# Side-chain replacements in a nanobody against a Niveispirillum plasmid stabilization protein

The target, a plasmid stabilization protein from Niveispirillum: MPIAMKVVWRPAALADLSRLISHIAMDNPSAAARLSRRLRQAAENLPIFPYKGRVGAIPDTRELVTVQPYIIVYKVVPDENSLDVLRVWHAAQSRQEVD

The starting binder, a nanobody (VHH): DVQLVESGGGVVQPGGSLRLSCVASGYISSLLPVGWYRQAPGKEREKVAHIDRYGSTGYADSAKGRFTISRDESKNTVYLQMNSLRPEDTAAYYCRAVGAENYRSYWGQGTLVTVSS

Folding the sequences together gives this model.
């Protein structure tokens, strides 16, 4: 039977997460750990309601904004039964290209 | 666990350059950022620069434009190139890494940089 949609972190999203978490970890490793866990959990929960994120600025994407001020940019990929995390942005910063 | 060994400190005149090295052993791929801190006599330890496993960098205002952090993954080494050195850069410089899974800090023993005429 169908398994739950898998969450796939694309390379650009992993790099975004590393950059955001690394800045915090230099001052407060515990806060970095908590933020990383919150962002990963928010993404892992998306398959429950894959389209709950708002329509993204990038075509065919959605944006989850529940872990403010961060934005998880993702795409539902039905052919692969996956939800792909494309980018992780800070709301006050300029967007980067999607991989 | 991770062990960090700094080298490259020394005495230079104002305007001079030094390159610090931090060689890591152990599970280097499990590290989020690696960075440099410094502590001058009588002052609090302060951040200088960091680099993550994807090459993204961050610098303190005092380092921007003069210092460059870089990484050679094949040698498990992080470098701090320090140019246009000033007497106020005199400090013990420490390498620090943060574990990707446990978020523990790992510190080196420090290397002394003295900038004097």
């Amino acid at each position: 039977m169908p398994i739950a949609m898998k969450v796939v972190w694309r390379p650009a999203a992993l790099a975004d997460l590393s950059r955001l978490i690394s800045h915090i970890a230099m001052d407060n490793p515990s806060a970095a750990a908590r933020l990383s866990r919150r962002l990963r959990q928010a993404a892992e929960n998306l398959p429950i309601f894959p389209y709950k994120g708002r329509v993204g600025a990038i075509p065919d994407t959605r944006e989850l904004v529940t872990v403010q001020p961060y934005i998880i940019v993702y795409k539902v990929v039905p052919d692969e039964n996956s939800l792909d995390v494309l980018r992780v942005w800070h709301a006050a910063q300029s967007r980067q290209e999607v991989d | 666990d991770v062990q960090l060994v700094e080298s490259g400190g020394g005495v230079v005149q104002p305007g001079g350059s030094l390159r610090l090295s931090c060689v890591a052993s152990g599970y280097i791929s499990s590290l989020l950022p690696v960075g440099w801190y410094r502590q001058a006599p009588g002052k609090e330890r302060e951040k200088v620069a960091h680099i993550d496993r994807y090459g993204s960098t961050g610098y303190a205002d005092s380092a921007k434009g003069r210092f460059t952090i870089s990484r050679d993954e094949s040698k498990n080494t992080v470098y701090l190139q320090m140019n246009s050195l000033r007497p106020e850069d005199t400090a013990a410089y420490y390498c620090r890494a943060v574990g990707a899974e446990n978020y523990r800090s790992y510190w080196g023993q420090g290397t002394l940089v003295t900038v004097s005429s």

The site was a helical surface running from target Leu14 to Ser36. It offered nonpolar side chains such as Ile21 and Met26, several small alanines, and the charges of Arg19 and Asp27. The nanobody met it with all three binding loops (CDR1, CDR2 and CDR3) and part of its framework. Residues are numbered sequentially along each chain, not by an antibody convention.

All structures and changes in binding described here were computed, and none was measured. Each trial made one or two replacements in the template, meaning the best design so far, and these were carried forward only if the prediction improved.

Trial 1. L32M in CDR1 and R53E in CDR2 together gave a predicted loss of affinity. Binder Leu32 had grazed target Ser18, Ile21 and Ser22, and binder Arg53 had brushed the same Ser18. Neither new side chain kept a steady contact. The salt bridge from binder Lys47 to target Asp27 also disappeared, as did the packing of binder Vala98 on target Ala25, suggesting that lightly engaged residues can influence the wider fit.

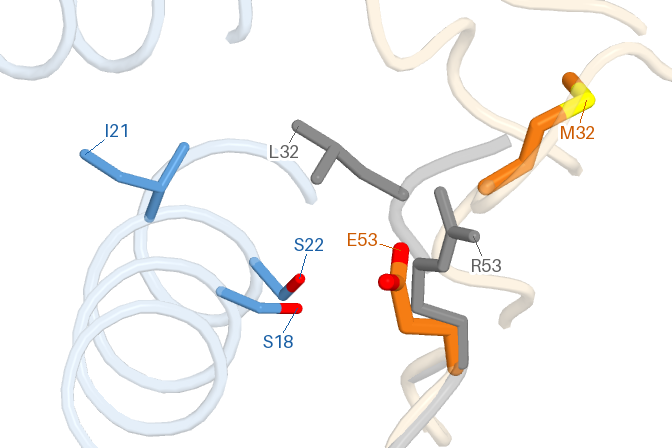
L32M and R53E near target Ser18, Ile21 and Ser22, with old side chains in gray, new ones in orange and target residues in blue. These views use one predicted model apiece and draw its polar contacts as dashes; a bond that most other predictions lack is treated as absent in the text.

Trial 2. With H50V in CDR2 and Y103M in CDR3, predicted affinity decreased sharply. Binder His50 had rested against target His23 and Met26. Binder Tyr103 had covered target Ile21, Pro29, Ala32 and Ala33 while hydrogen bonding to Ser36. With both rings gone, the model could not place the nanobody reliably, and either replacement might have been responsible.

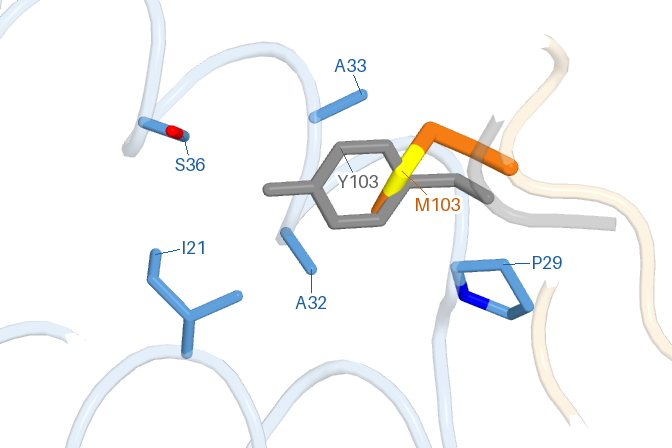
Y103M with target Ile21, Pro29, Ala32, Ala33 and Ser36.

Trial 3. Y54R in CDR2 made the nanobody far less likely to bind, by the model. Binder Tyr54 had lain across target Leu14, Ala15 and Ser18, and the variant had no dependable binding position. A flexible, charged arginine was probably a poor substitute for a ring on this largely nonpolar patch.

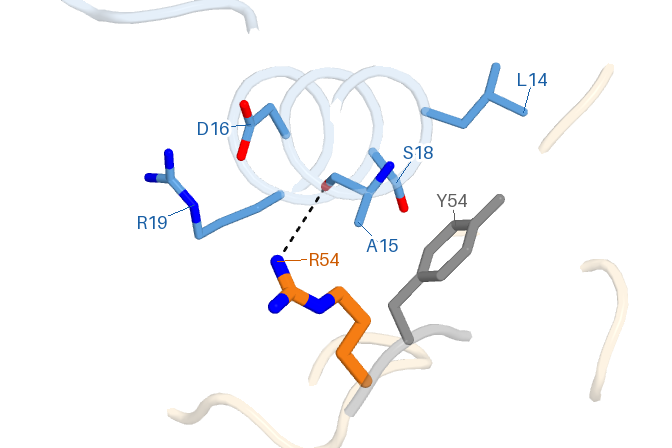
Y54R beside target Leu14, Ala15, Asp16, Ser18 and Arg19.

Trial 4. The CDR3 pair R96L and V98L brought a large predicted loss. Binder Arg96 had hydrogen bonded to the backbone of target Met26, and binder Val98 had touched target Ala25. A leucine side chain cannot make that hydrogen bond, which offered one possible explanation, but the modelled complex was too uncertain to confirm it.

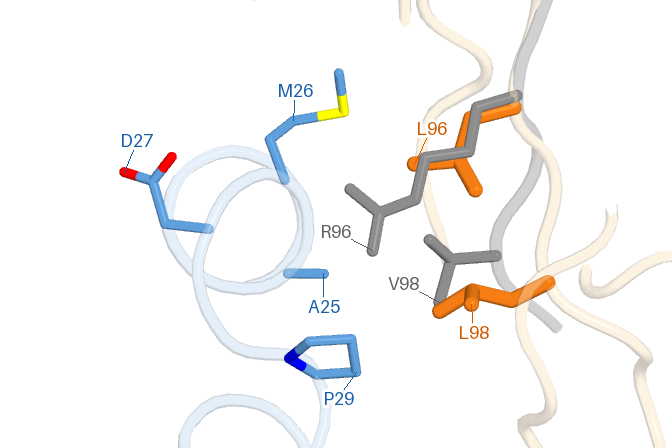
R96L and V98L laid onto the template's pose, near target Ala25, Met26, Asp27 and Pro29.

Trial 5. A variant with H50N in CDR2 and S105I in CDR3 was predicted to bind much more weakly. Binder His50 had contacted target His23 and Met26, whereas binder Ser105 had only skimmed target Pro29. Asparagine keeps some of histidine's polarity but lacks its ring, so packing may have suffered. No trustworthy structure emerged, and the two effects could not be separated.

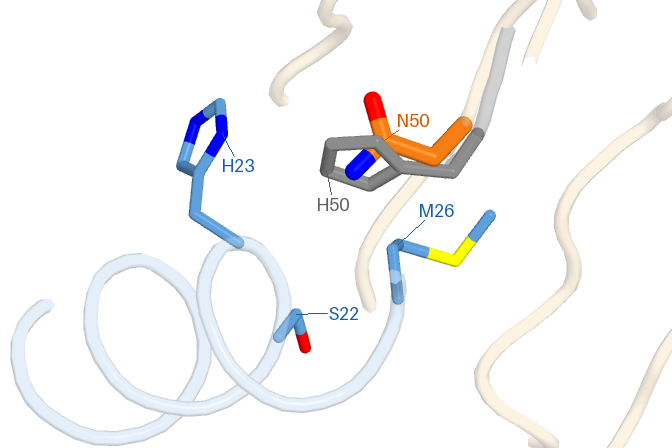
H50N overlaid on the template's pose, with target Ser22, His23 and Met26.

Trial 6. Combining T57L in CDR2 with Y103L in CDR3 greatly decreased predicted affinity. Binder Thr57 had made no lasting contact, while binder Tyr103 had spanned target Ile21, Pro29, Ala32 and Ala33. That made the missing ring the likelier cause, although the variant's own contacts could not be established.

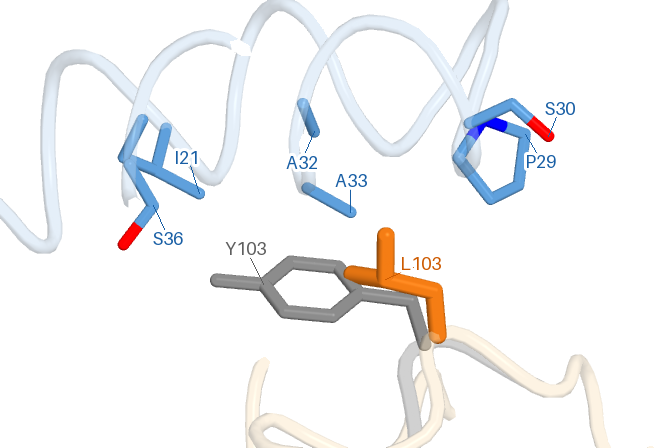
Y103L superimposed on the template's pose, among target Ile21, Pro29, Ala32, Ala33 and Ser36.

Trial 7. R96Y alone, in CDR3, produced a large predicted loss. Binder Arg96 had bonded to the backbone of target Met26, and with tyrosine there the model found no convincing arrangement. Tyrosine can also donate a hydrogen bond, so the position seemed to need something more of arginine, perhaps its reach, flexibility or charge.

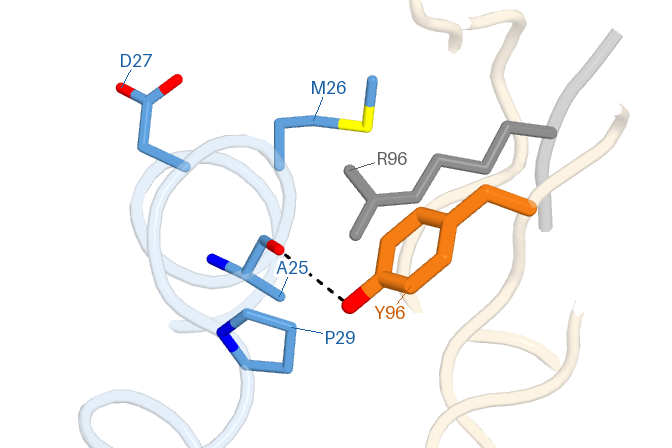
R96Y near target Ala25, Met26, Asp27 and Pro29.

Trial 8. G58S in CDR2 and Y103F in CDR3 gave a predicted gain, and both entered the template. Binder Ser58, like the glycine before it, only grazed target His23. Binder Phe103 stayed against target Ile21, Ala32 and Ala33, but gave up the Pro29 contact and the Ser36 hydrogen bond. Meanwhile, binder Leu32 and Asp52 gained packing against target Ser18. The tyrosine hydroxyl thus appeared dispensable, though neither replacement could be credited alone.

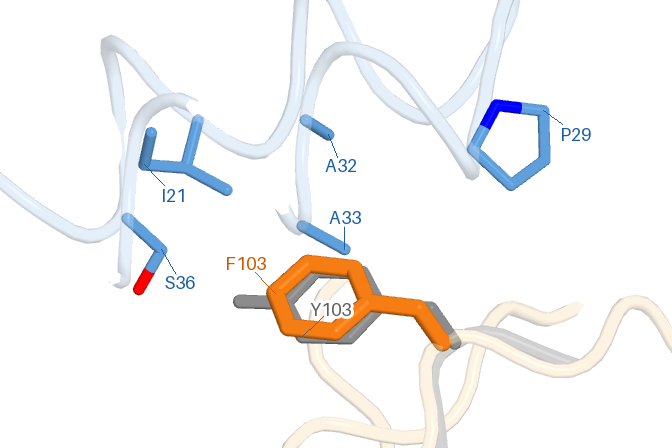
Y103F with target Ile21, Pro29, Ala32, Ala33 and Ser36.

Trial 9. After S56E in CDR2 and S105L in CDR3, the nanobody was predicted to bind far more weakly. Binder Ser56 had sat against target Arg19, and binder Ser105 had lightly touched target Pro29. Glutamate beside arginine might suggest a salt bridge, but no reliable complex was obtained. The contacts did not explain this loss.

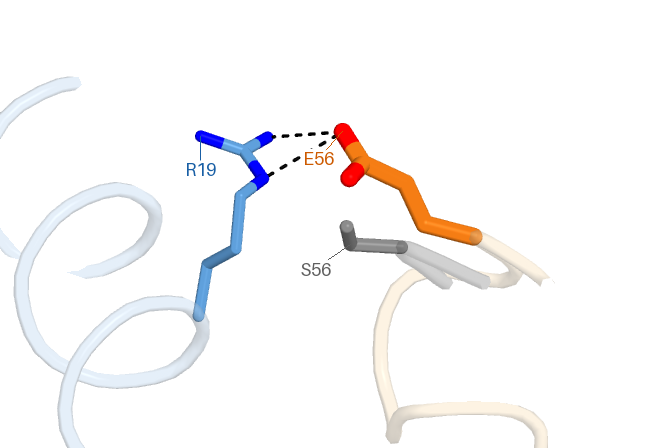
S56E beside target Arg19.

Trial 10. Predicted affinity decreased steeply with S56D in CDR2 and F103L in CDR3. Binder Ser56 had met target Arg19, and binder Phe103 had covered target Ile21, Ala32 and Ala33. The variant's placement was uncertain. Both an acid at position 56 and leucine at 103 had appeared in earlier losing pairs, so either could have contributed.

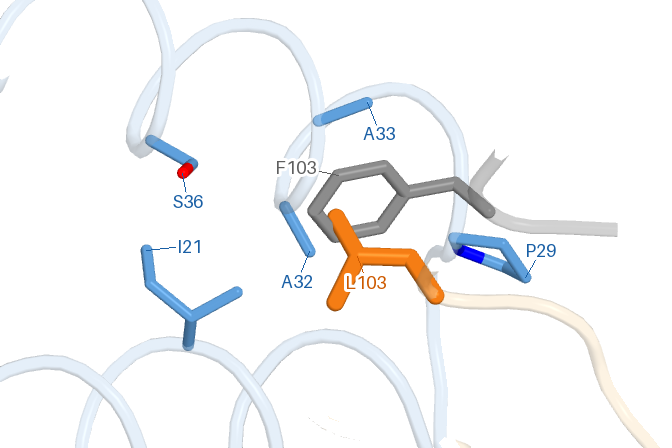
F103L among target Ile21, Pro29, Ala32, Ala33 and Ser36.

Trial 11. L32I and G35S, both in CDR1, left the design much less likely to bind, according to the model. Binder Leu32 had leaned on target Ser18 and Ile21, and binder Gly35 had just reached target Met26. Branching nearer the backbone at 32, or adding a side chain at 35, may have caused crowding, but there was no dependable structure to check.

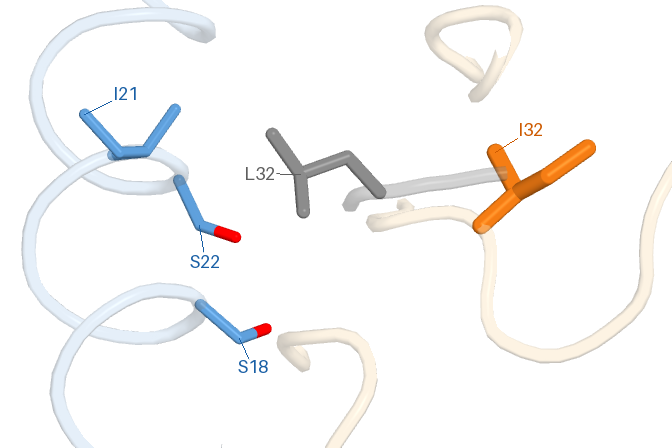
L32I laid onto the template's pose, with target Ser18, Ile21 and Ser22.

Trial 12. A large predicted loss followed R53K and Y54I in CDR2. Binder Arg53 had lain near the like charge of target Arg40, and lysine kept that positive charge. Isoleucine at binder position 54 removed the ring that had covered target Leu14, Ala15 and Ser18. The new contacts were unresolved, but harm from losing that ring would agree with trial 3.

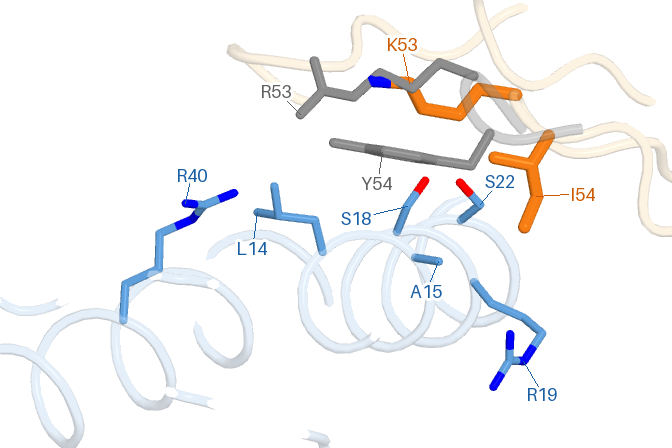
Y54I and R53K with target Leu14, Ala15, Ser18, Arg19, Ser22 and Arg40.

Trial 13. P33V in CDR1 increased predicted affinity and was carried forward. Binder Pro33 had contacted target Ser22, Ala25 and Met26. Valine kept Ser22 and Met26 only, and binder Asp52 stopped packing against target Ser18, so the contacts did not account for the gain. One possibility is that valine relaxed proline's constraint on the backbone while preserving a compact nonpolar surface.

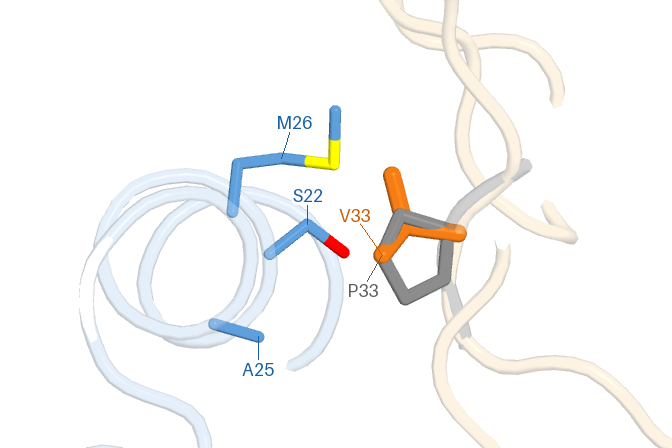
P33V near target Ser22, Ala25 and Met26.

Trial 14. With Y54F in CDR2 and F103N in CDR3, the design was predicted to bind much more weakly. Binder Phe54 retained the contacts with target Leu14, Ala15 and Ser18. Binder Asn103, however, touched target Pro29 and Ala33 and no longer reached Ile21 or Ala32. The salt bridge between binder Lys47 and target Asp27 also broke. These changes pointed to the small, polar asparagine as the likelier cause.

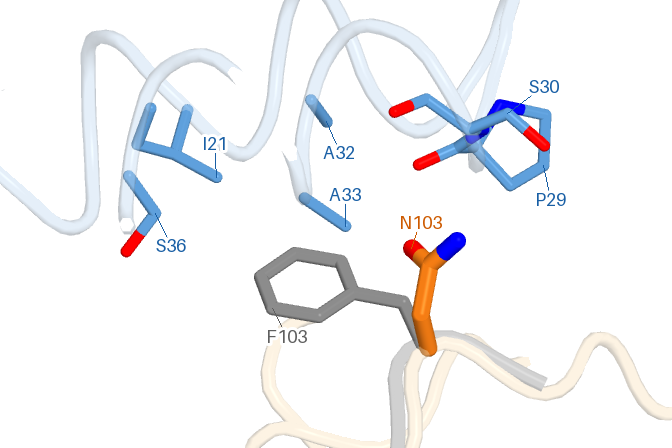
F103N with target Ile21, Pro29, Ala32, Ala33 and Ser36.

Trial 15. R96Y in CDR3, repeated on the updated template, again greatly decreased predicted affinity. Binder Arg96 had still been bonded to the backbone of target Met26, and the variant again could not be positioned with confidence. The replacements adopted since trial 7 had apparently done nothing to accommodate tyrosine here.

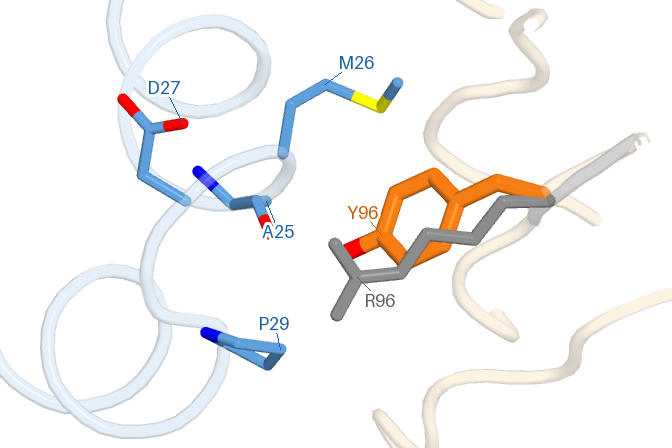
R96Y overlaid on the template's pose, beside target Ala25, Met26, Asp27 and Pro29.

Trial 16. The CDR1 replacements L32N and G35W caused a large predicted loss. Binder Leu32 had rested on target Ile21, with binder Gly35 at the fringe of target Met26. Asparagine is a poor partner for isoleucine, and tryptophan needs far more room than glycine. Either mismatch could explain why the model settled on no clear binding mode.

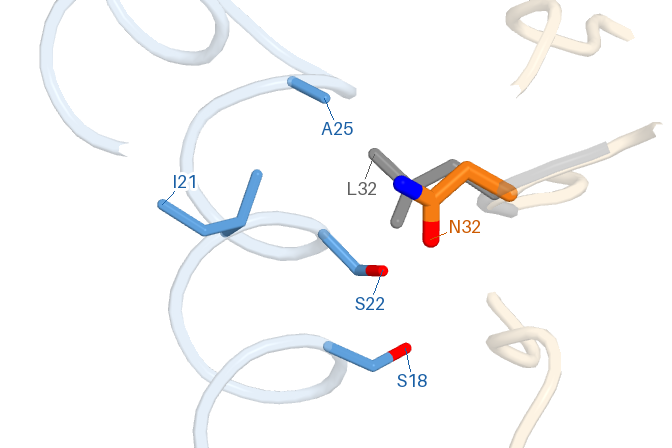
L32N superimposed on the template's pose, near target Ser18, Ile21, Ser22 and Ala25.

Trial 17. The variant carrying L31F in CDR1 and V98I in CDR3 was predicted to bind more tightly and became the template. Binder position 31 had no steady target contact before or after. Binder Val98 had by then touched target Ala25 and Pro29, and isoleucine kept only Ala25, while binder Lys47 gained packing against target Asp27. A subtle adjustment of fit was plausible, but the contacts singled out neither replacement.

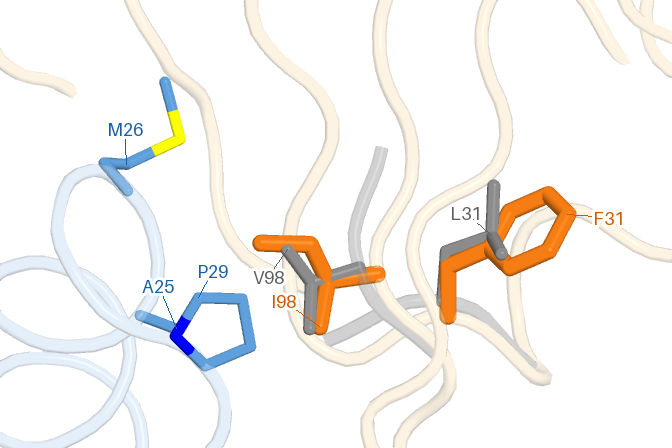
V98I and L31F with target Ala25, Met26 and Pro29.

Trial 18. F103I in CDR3 sharply decreased predicted affinity. Binder Phe103 had covered target Ile21, Ala32 and Ala33, whereas isoleucine met Pro29 and Ala33. Binder Ser56 also lost touch with target Arg19. New packing of binder Leu32 on target Ser18, and of binder Ile98 on target Met26, did not compensate. This single replacement suggested that being hydrophobic was not enough, and that the ring's shape and reach mattered.

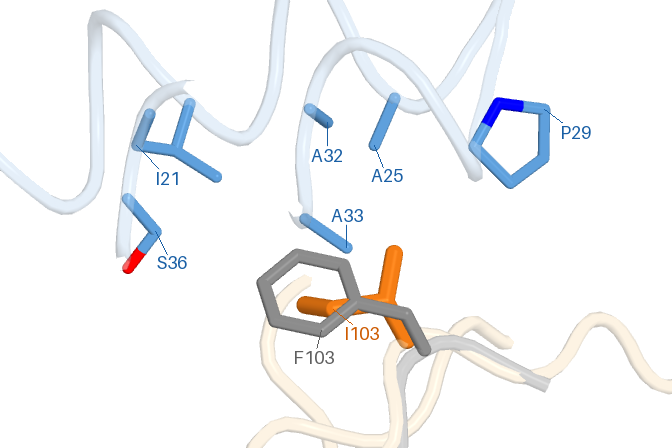
F103I among target Ile21, Ala25, Pro29, Ala32, Ala33 and Ser36.

Trial 19. H50F and Y54S in CDR2 made binding far less likely, by the model. Binder Phe50 preserved histidine's contacts with target His23 and Met26, but binder Ser54 lost target Leu14 and only brushed Ala15 and Ser18. Target Arg19 lost its backbone hydrogen bond with binder Asp52 and its contact with binder Ser56, and binder Lys47 no longer packed against target Asp27. Shrinking residue 54 probably loosened the loop's hold, though H50F may have contributed.

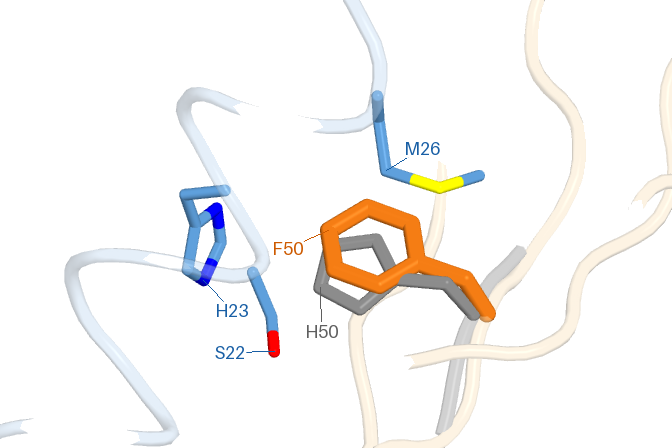
H50F beside target Ser22, His23 and Met26.

The best design overall was the template from trial 17, which carried L31F, P33V, G58S, V98I and Y103F. It showed a large predicted gain over the starting nanobody, and its interface was modelled with confidence.

Its sequence: DVQLVESGGGVVQPGGSLRLSCVASGYISSFLVVGWYRQAPGKEREKVAHIDRYGSTSYADSAKGRFTISRDESKNTVYLQMNSLRPEDTAAYYCRAIGAENFRSYWGQGTLVTVSS

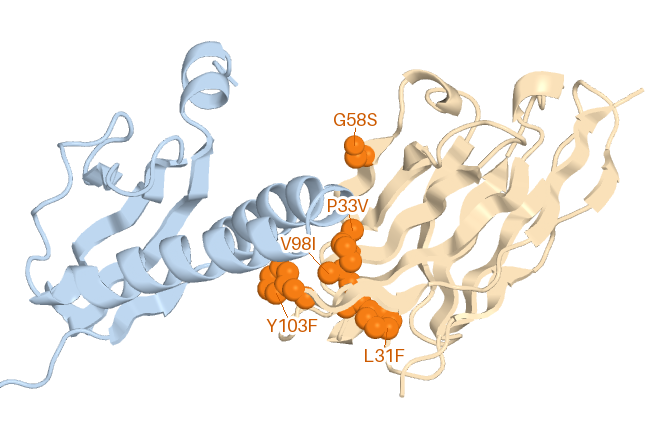
The whole final complex, with the target pale blue, the binder pale orange and side chains that differ from the start as orange spheres.

Taken together, the predictions favored a binder that surrounded target Met26 and laid aromatic rings on the nearby helical surfaces. Binder Val33, Tyr37, Lys47 and His50 packed around that methionine, while binder Tyr37 and Arg96 hydrogen bonded to its backbone. Phenylalanine was favored at binder position 103, over target Ile21, Ala32 and Ala33, and tyrosine at binder position 54, over target Leu14, Ala15 and Ser18. Aliphatic side chains suited binder positions 32, 33 and 98, with valine preferred to proline at 33. Binder Lys47 formed a salt bridge with target Asp27, and binder Asp52 hydrogen bonded to target Ser18 and the Arg19 backbone, although these two positions, like 37, were never varied.

The clearest things to avoid, each tested alone, were arginine at binder position 54, tyrosine at 96 and isoleucine at 103. Paired replacements argued less directly against other nonaromatic residues at 54 and 103, an acid at 56, bulky aliphatic residues at 105, and changes to binder Leu32, Gly35 or His50. The predicted gains came from modest replacements that left the rings and the bonds to the target's backbone in place.